A nanobody against a Clp ATPase C-terminal domain-containing protein

The binder covered a surface formed by the target's N-terminal helix, the strand that follows it and the start of the next helix, and it reached toward neighboring strands. The target was a Clp ATPase C-terminal domain-containing protein from a Gammaproteobacteria bacterium, and the binder was a 113-residue nanobody. All structures and binding outcomes described here were computed rather than measured.

Target sequence: MPKKLGQIARLTQRLVDRDLDFQVTEKAIERLAALGFDPVYGARPLKRTIRSELESPLAQSILSGQFNSGDTIVSDFDGTGFTLECYIQPTAQVA

Starting nanobody: DVQLQASGGGSVQAGGSLRLSCVASQNIAYNWQVGWYRQVPGSQRERVALIVFGYAIYAGSVEGRFTISRDNAKNSIYLQMNNLKPEDSAVYYCRALYMRPYWGQGTQVTVSS

Structure prediction before any mutation:
């Protein structure tokens, strides 16, 4: 299963080139694993799922200006669907 | 909180090799992204290498010369640096990313002509 997440690594590289970090939560990974393996089609459903549930919504959100340079984007699974949210480091005093 | 301890820096002549190590104070799960960054005084910190779900991602300037790896059993991240060039001189920082970044203290790498 870990080798089947190379699309997420490639997506991360494209976002890092735009000065954006990208992560997926454990719930999102588990959901992708549950959806993405098919004994007949192999990893094809996973690749399609990553494109439709992660890549396309990310592209739309970036084009609409929802994310700023330096942001960390986190994809989670809320039980119904995949989410994309910006993690903004809390305003904290220097340690 | 995760604490990261980087080591392995030093001085080396151009063409030489160094191996950096970074030890985490606690288990770093597979879904954490780990990596090495470097900074020259007066410049922004730049990405050198990342591991994302077991896949290594390199800056173009180091691809083919540097290799990042991790040993999850030892909570450790490594950077093997071969064919070093003077422009590789910098303070190197390891980073672990989960929700927010956690940074190690730097280790100095100096490459002489």
């Amino acid at each position: 299963m870990p080798k089947k997440l190379g699309q997420i690594a490639r997506l991360t590289q494209r976002l890092v080139d735009r000065d954006l970090d990208f992560q997926v939560t454990e719930k999102a990974i588990e959901r992708l694993a549950a959806l993405g393996f098919d004994p007949v089609y192999g990893a094809r459903p996973l690749k399609r799922t990553i494109r439709s549930e992660l890549e396309s919504p990310l592209a739309q959100s970036i084009l609409s200006g929802q994310f700023n340079s330096g942001d960390t984007i986190v994809s989670d699974f809320d039980g119904t669907g995949f989410t994309l949210e910006c993690y903004i480091q809390p305003t904290a005093q220097v340690a | 909180d995760v604490q990261l301890q980087a080591s392995g820096g030093g001085s080396v002549q151009a063409g030489g090799s160094l191996r950096l190590s970074c030890v985490a104070s606690q288990n770093i799960a597979y879904n954490w992204q780990v990596g090495w960054y470097r900074q020259v005084p007066g410049s922004q910190r730049e990405r050198v290498a990342l591991i994302v779900f077991g896949y290594a991602i390199y800056a173009g300037s180091v691809e083919g010369r540097f290799t990042i790896s991790r040993d999850n059993a030892k909570n450790s991240i490594y950077l093997q640096m071969n064919n070093l060039k003077p422009e590789d001189s910098a303070v190197y920082y390891c980073r672990a990313l989960y929700m927010r970044p956690y940074w190690g203290q730097g280790t100095q790498v100096t490459v002489s002509s």

Residues are numbered sequentially along each chain, not by an antibody scheme. All substitutions were in the binder, and each trial was compared with the baseline, the best design up to that point.

Trial 1 introduced N31F/F53R, which, per the model, probably impaired recognition of the target severely. Binder N31 in CDR1 had rested against target I29, and F53 in CDR2 against the nonpolar target residues L5, I8, V24 and I29. The variant could not be placed reliably. A charge in that hydrophobic patch was a plausible cause, although N31F may also have contributed.

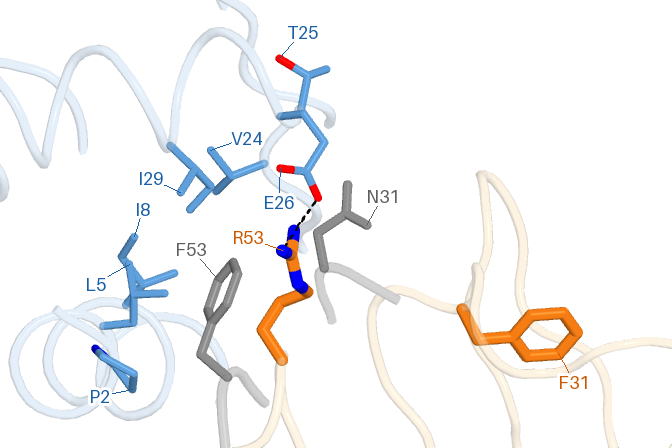
N31F/F53R near target L5, I8, V24 and I29, with old side chains in gray, new ones in orange and target residues in blue. Throughout, dashed lines are the polar contacts of just the one model drawn; the text goes by what most predictions agree on, which may be fewer bonds.

With Y30W/Y55F in trial 2, the binder was predicted to bind about as strongly as the baseline. In CDR1, W30 traded the tyrosine's packing and hydrogen bond at target P2 for contact with L5. In CDR2, F55 lost the hydrogen bond to the target K3 backbone but stayed against K3, G6 and A9. These hydrogen bonds appeared dispensable.

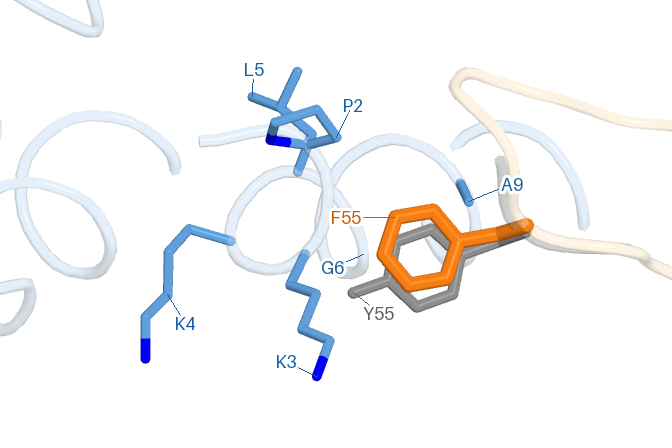
Y55F beside target K3, G6 and A9.

The predicted effect of V52I/L97Y in trial 3 was much weaker binding. Binder V52 in CDR2 had sat against target A9 and T12, and L97 in CDR3 against target D21 and Q23. Either larger side chain might have crowded the interface, but no dependable pose emerged to show this.

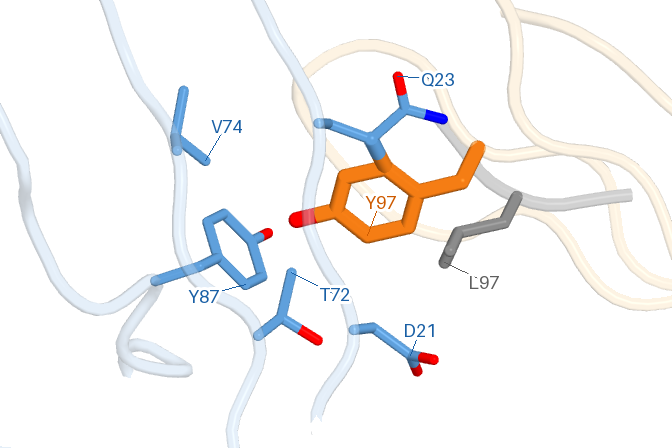
L97Y near target D21 and Q23.

In trial 4, the binder with M99R was a predicted hit comparable to the baseline. This CDR3 position kept its backbone hydrogen bond to target Q23, an interaction that needs no particular side chain. The arginine still touched target V74 but left Y87, while binder N31 gained a hydrogen bond to the target V24 backbone.

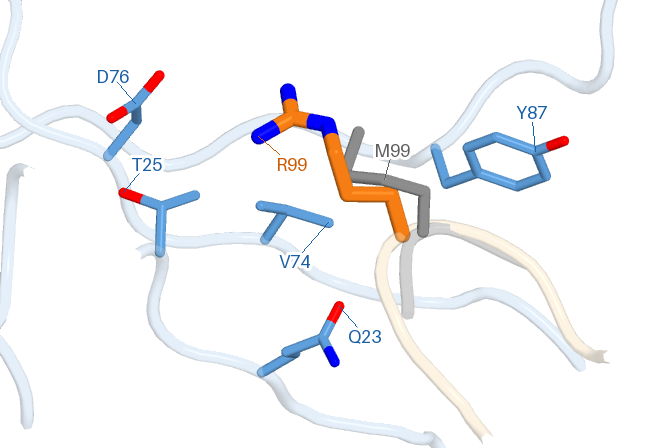
M99R near target Q23, V74 and Y87.

When M99R/P101R was engineered into the binder in trial 5, the target was predicted to find it a tighter partner. Binder P101 in CDR3 had made no lasting contact. R101 formed a salt bridge with target D21 and hydrogen bonds to T72 and the G70 backbone, as suits a long, positively charged donor. Since M99R alone had been neutral, the gain probably came from P101R or the pairing. Both substitutions entered the baseline.

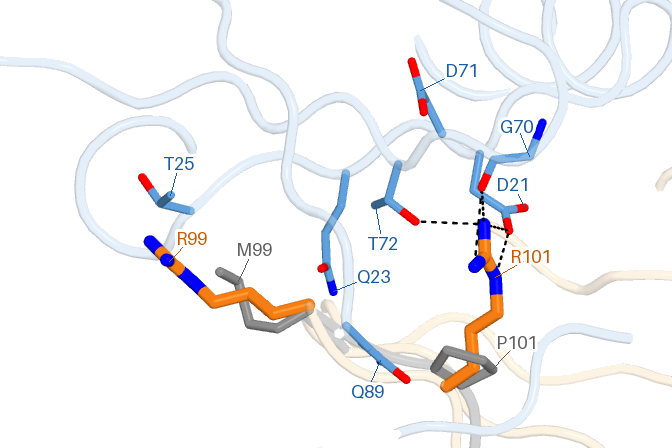
M99R/P101R near target D21, Q23, G70 and T72.

Following I57F in trial 6, the modelled complex was more stable. This CDR2 position retained target A9 and Q13 and added R10, while nearby binder L50 came against target Q13 and V16. The broad ring probably covered the helix more fully, including the aliphatic portions of its polar side chains. I57F was carried forward.

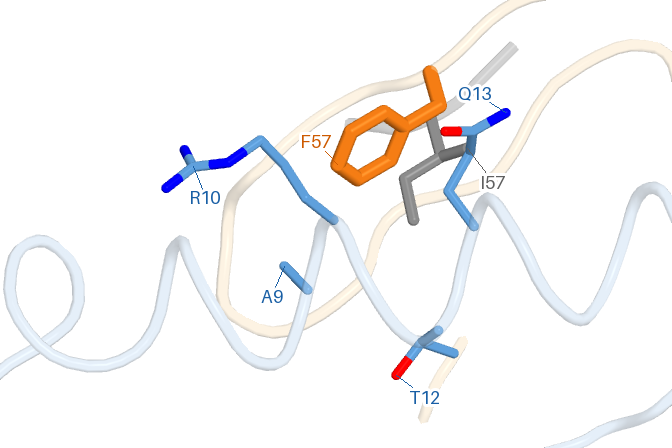
I57F beside target A9, R10 and Q13.

According to the model, V52H/R101N in trial 7 probably impaired recognition greatly. Binder H52 hydrogen-bonded to target T12 and reached F22, but left A9. The short, neutral N101 only grazed target Q89, giving up the arginine's bonds to D21, G70, D71 and T72. The salt bridge from binder framework residue R47 to target D17 also disappeared, so the damage could not be assigned to one site.

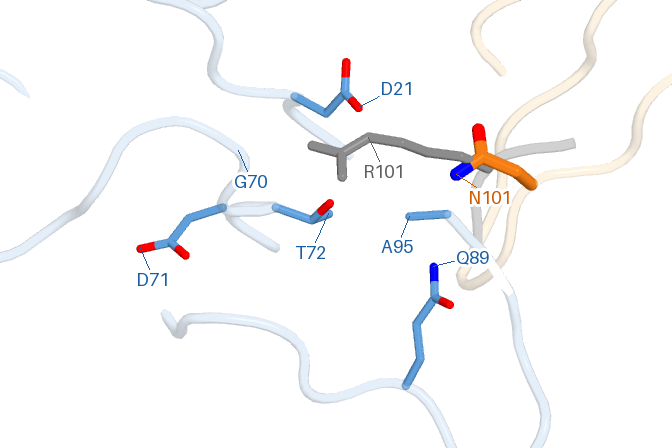
R101N near target D21, G70, T72 and Q89.

Edited by Y55H in trial 8, the binder was expected to bind about as strongly as before. The histidine lost the tyrosine's hydrogen bonds to the target backbone at P2 and K3 but remained against G6 and A9. As with phenylalanine, losing the hydroxyl seemed to cost little.

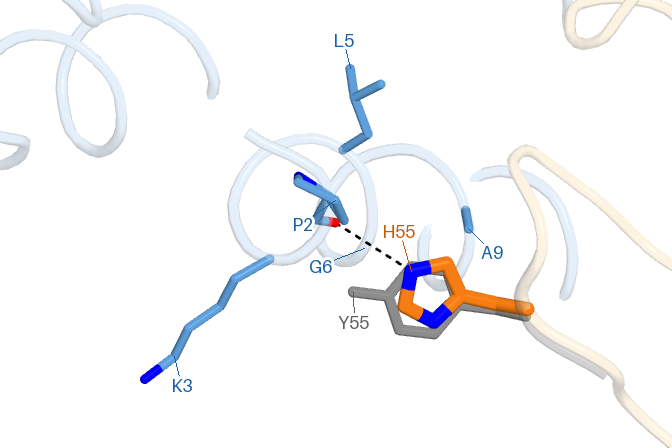
Y55H beside target P2, K3, G6 and A9.

For V52I/R101N in trial 9, the predicted result was far weaker binding. Binder I52 kept target A9 and T12 and added Q13, whereas N101 retained only a hydrogen bond to target D21. Loss of the charge at 101 offered a ready explanation, but V52I had also been present in the poor variant of trial 3.

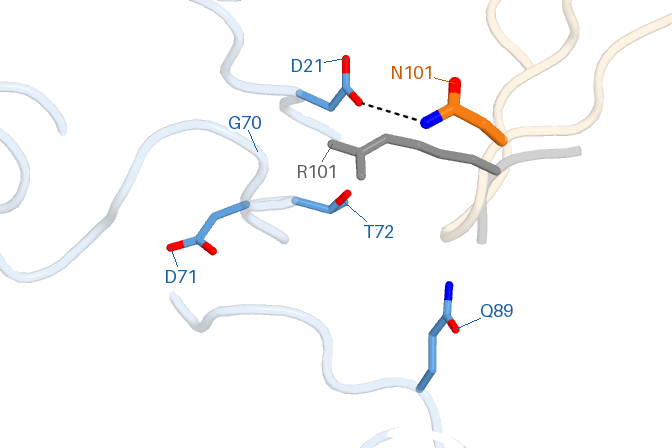
R101N near target D21, G70, D71 and T72.

The binder with F53Y/R101F, in trial 10, was computed to be a much weaker hit than the baseline. No trustworthy pose was obtained. Y53 added a hydroxyl where the ring had met target L5, V24 and I29, and F101 could supply neither the charge nor the side-chain hydrogen bonds that arginine had offered target D21 and its neighbors.

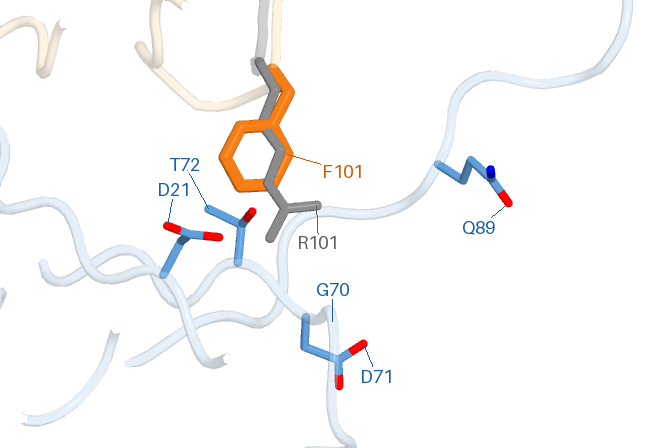
R101F near target D21, G70 and T72.

With F53Y/F57V engineered in for trial 11, the target was expected to find the binder an essentially unchanged partner. Binder Y53 stayed against target L5 and I29 and hydrogen-bonded to the backbone of V24 and E26. Binder V57 still reached target A9, R10 and Q13. The substitutions may have offset each other, but the tolerance of tyrosine here pointed to R101F as the main liability in trial 10.

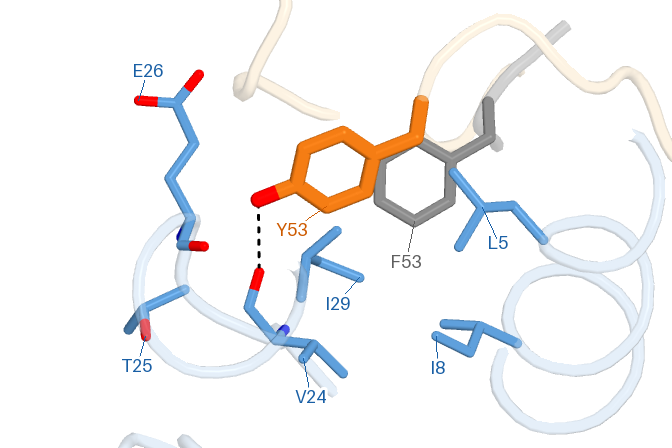
F53Y among target L5, V24, E26 and I29.

After L50I/F57I in trial 12, the predicted complex was much less stable. In CDR2, I50 lost target Q13 and only brushed V16, while I57 kept Q13 but lost A9 and R10. Coverage of the helix thus thinned at both positions. Reversing the gain of trial 6 probably explained part of the drop, and the branching of I50 may have added to it.

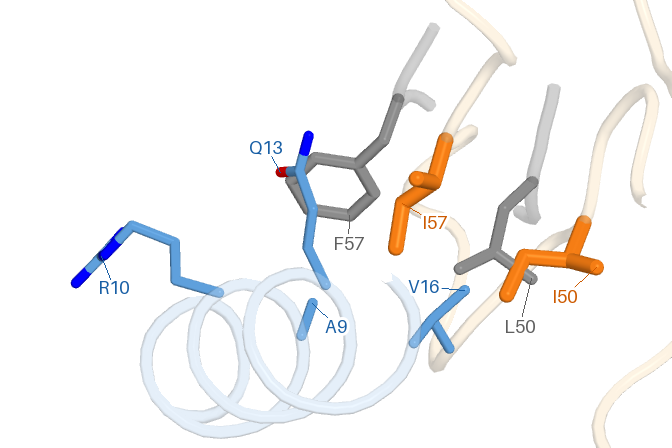
L50I/F57I beside target A9, R10, Q13 and V16.

In trial 13, the model indicated that Y55W/R95Y probably impaired recognition sharply. Binder W55 preserved contact with target G6 and A9 and a hydrogen bond to P2. In CDR3, however, Y95 scarcely reached target D21, with which R95 had formed a salt bridge. Given the earlier tolerance at 55, the lost charge was the likelier cause, though the bulk of tryptophan could not be excluded.

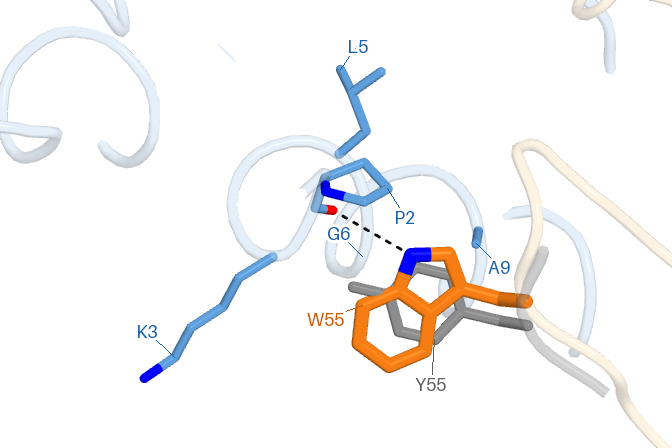
Y55W beside target P2, G6 and A9.

Once edited by Y30W/Y55V in trial 14, the binder was predicted to hold the target about as strongly as the baseline did. Binder W30 lay against target L5, as the tyrosine had, and V55 touched only target A9. Position 55 apparently did not require a ring.

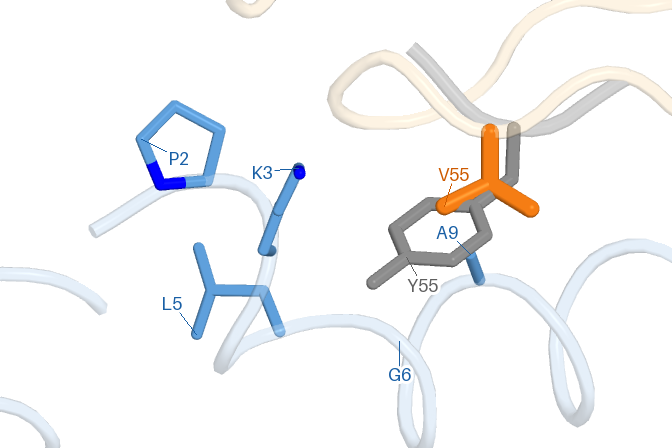
Y55V near target G6 and A9.

The expected effect of R101K in trial 15 was binding neither stronger nor weaker. The lysine kept the salt bridge to target D21 and the hydrogen bond to the G70 backbone, but lost those to D71 and T72. Together with the asparagine and phenylalanine variants, this suggested that reach and positive charge mattered more than the full set of hydrogen bonds.

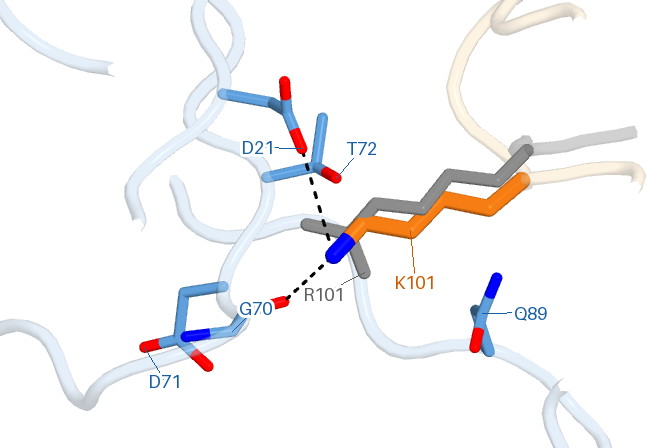
R101K near target D21, G70, D71 and T72.

The binder with Y30G/Y55H, in trial 16, was a stronger predicted hit than the baseline. Binder G30 gave up contact with target L5, and H55 lay against target G6 and A9. Binder N31 gained packing on target Q23 and hydrogen bonds to Q23 and the V24 backbone. Because Y55H alone had been neutral, glycine, alone or with the histidine, may have let CDR1 settle against the target strand. Both substitutions were carried forward.

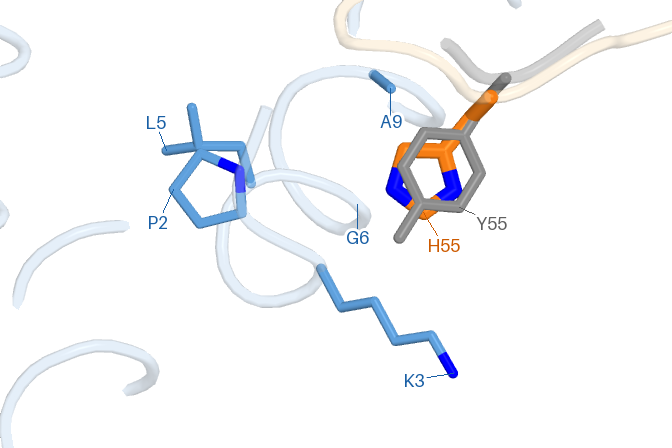
Y55H near target L5, G6 and A9.

When L50D/R95T was engineered into the binder in trial 17, the target was predicted to find it a far looser partner. The variant yielded no reliable pose. D50 put a negative charge where leucine had covered target Q13 and V16, and T95 removed the charge that had paired with target D21. Either change could have accounted for the loss.

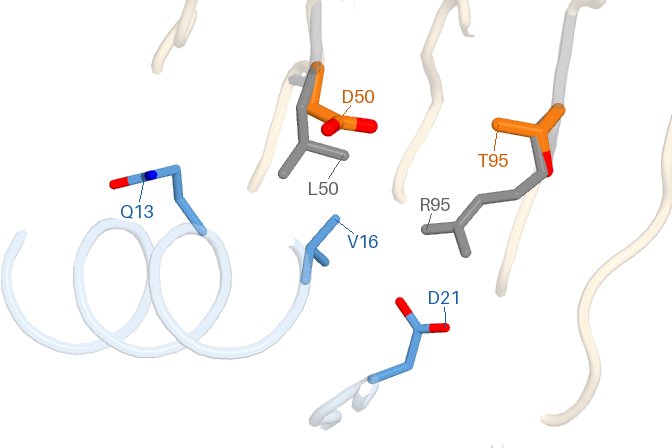
L50D/R95T near target Q13, V16 and D21, with the variant laid onto the earlier design's pose.

The best design overall was that of trial 16, carrying Y30G/Y55H/I57F/M99R/P101R. It was predicted to bind far better than the starting nanobody, with a confidently modelled interface.

Final nanobody: DVQLQASGGGSVQAGGSLRLSCVASQNIAGNWQVGWYRQVPGSQRERVALIVFGHAFYAGSVEGRFTISRDNAKNSIYLQMNNLKPEDSAVYYCRALYRRRYWGQGTQVTVSS

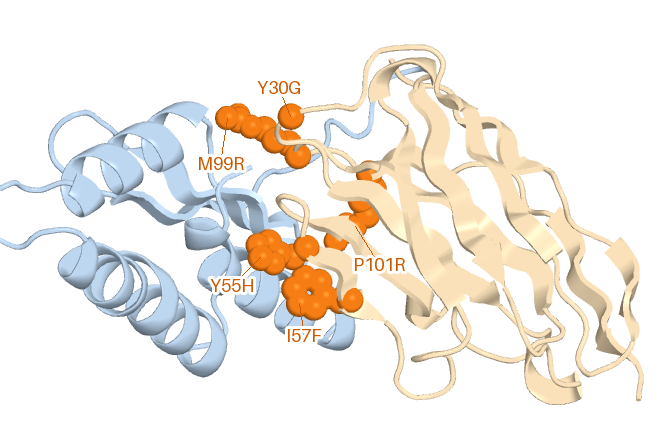
The whole final complex, with the target in pale blue, the binder in pale orange and side chains that differ from the start as orange spheres.

For this target, the predictions favored long, positively charged side chains around its D21, with arginine at binder position 95 and arginine or lysine at 101. They also favored largely nonpolar coverage of the N-terminal helix by CDR2: leucine at 50, valine at 52, phenylalanine at 57 and an aromatic ring at 53 facing target L5 and I29. Binder N31, Q33 and the backbone of 99 hydrogen-bonded to the target strand from F22 to V24, possibly helped by glycine at 30, while binder R47 paired with target D17. Positions 55 and 99 tolerated different side chains. The changes to avoid, all inferred from paired substitutions, were removing the positive charge at 95 or 101, placing a charge at 50 or 53, combining isoleucines at 50 and 57, and enlarging 52 or 97.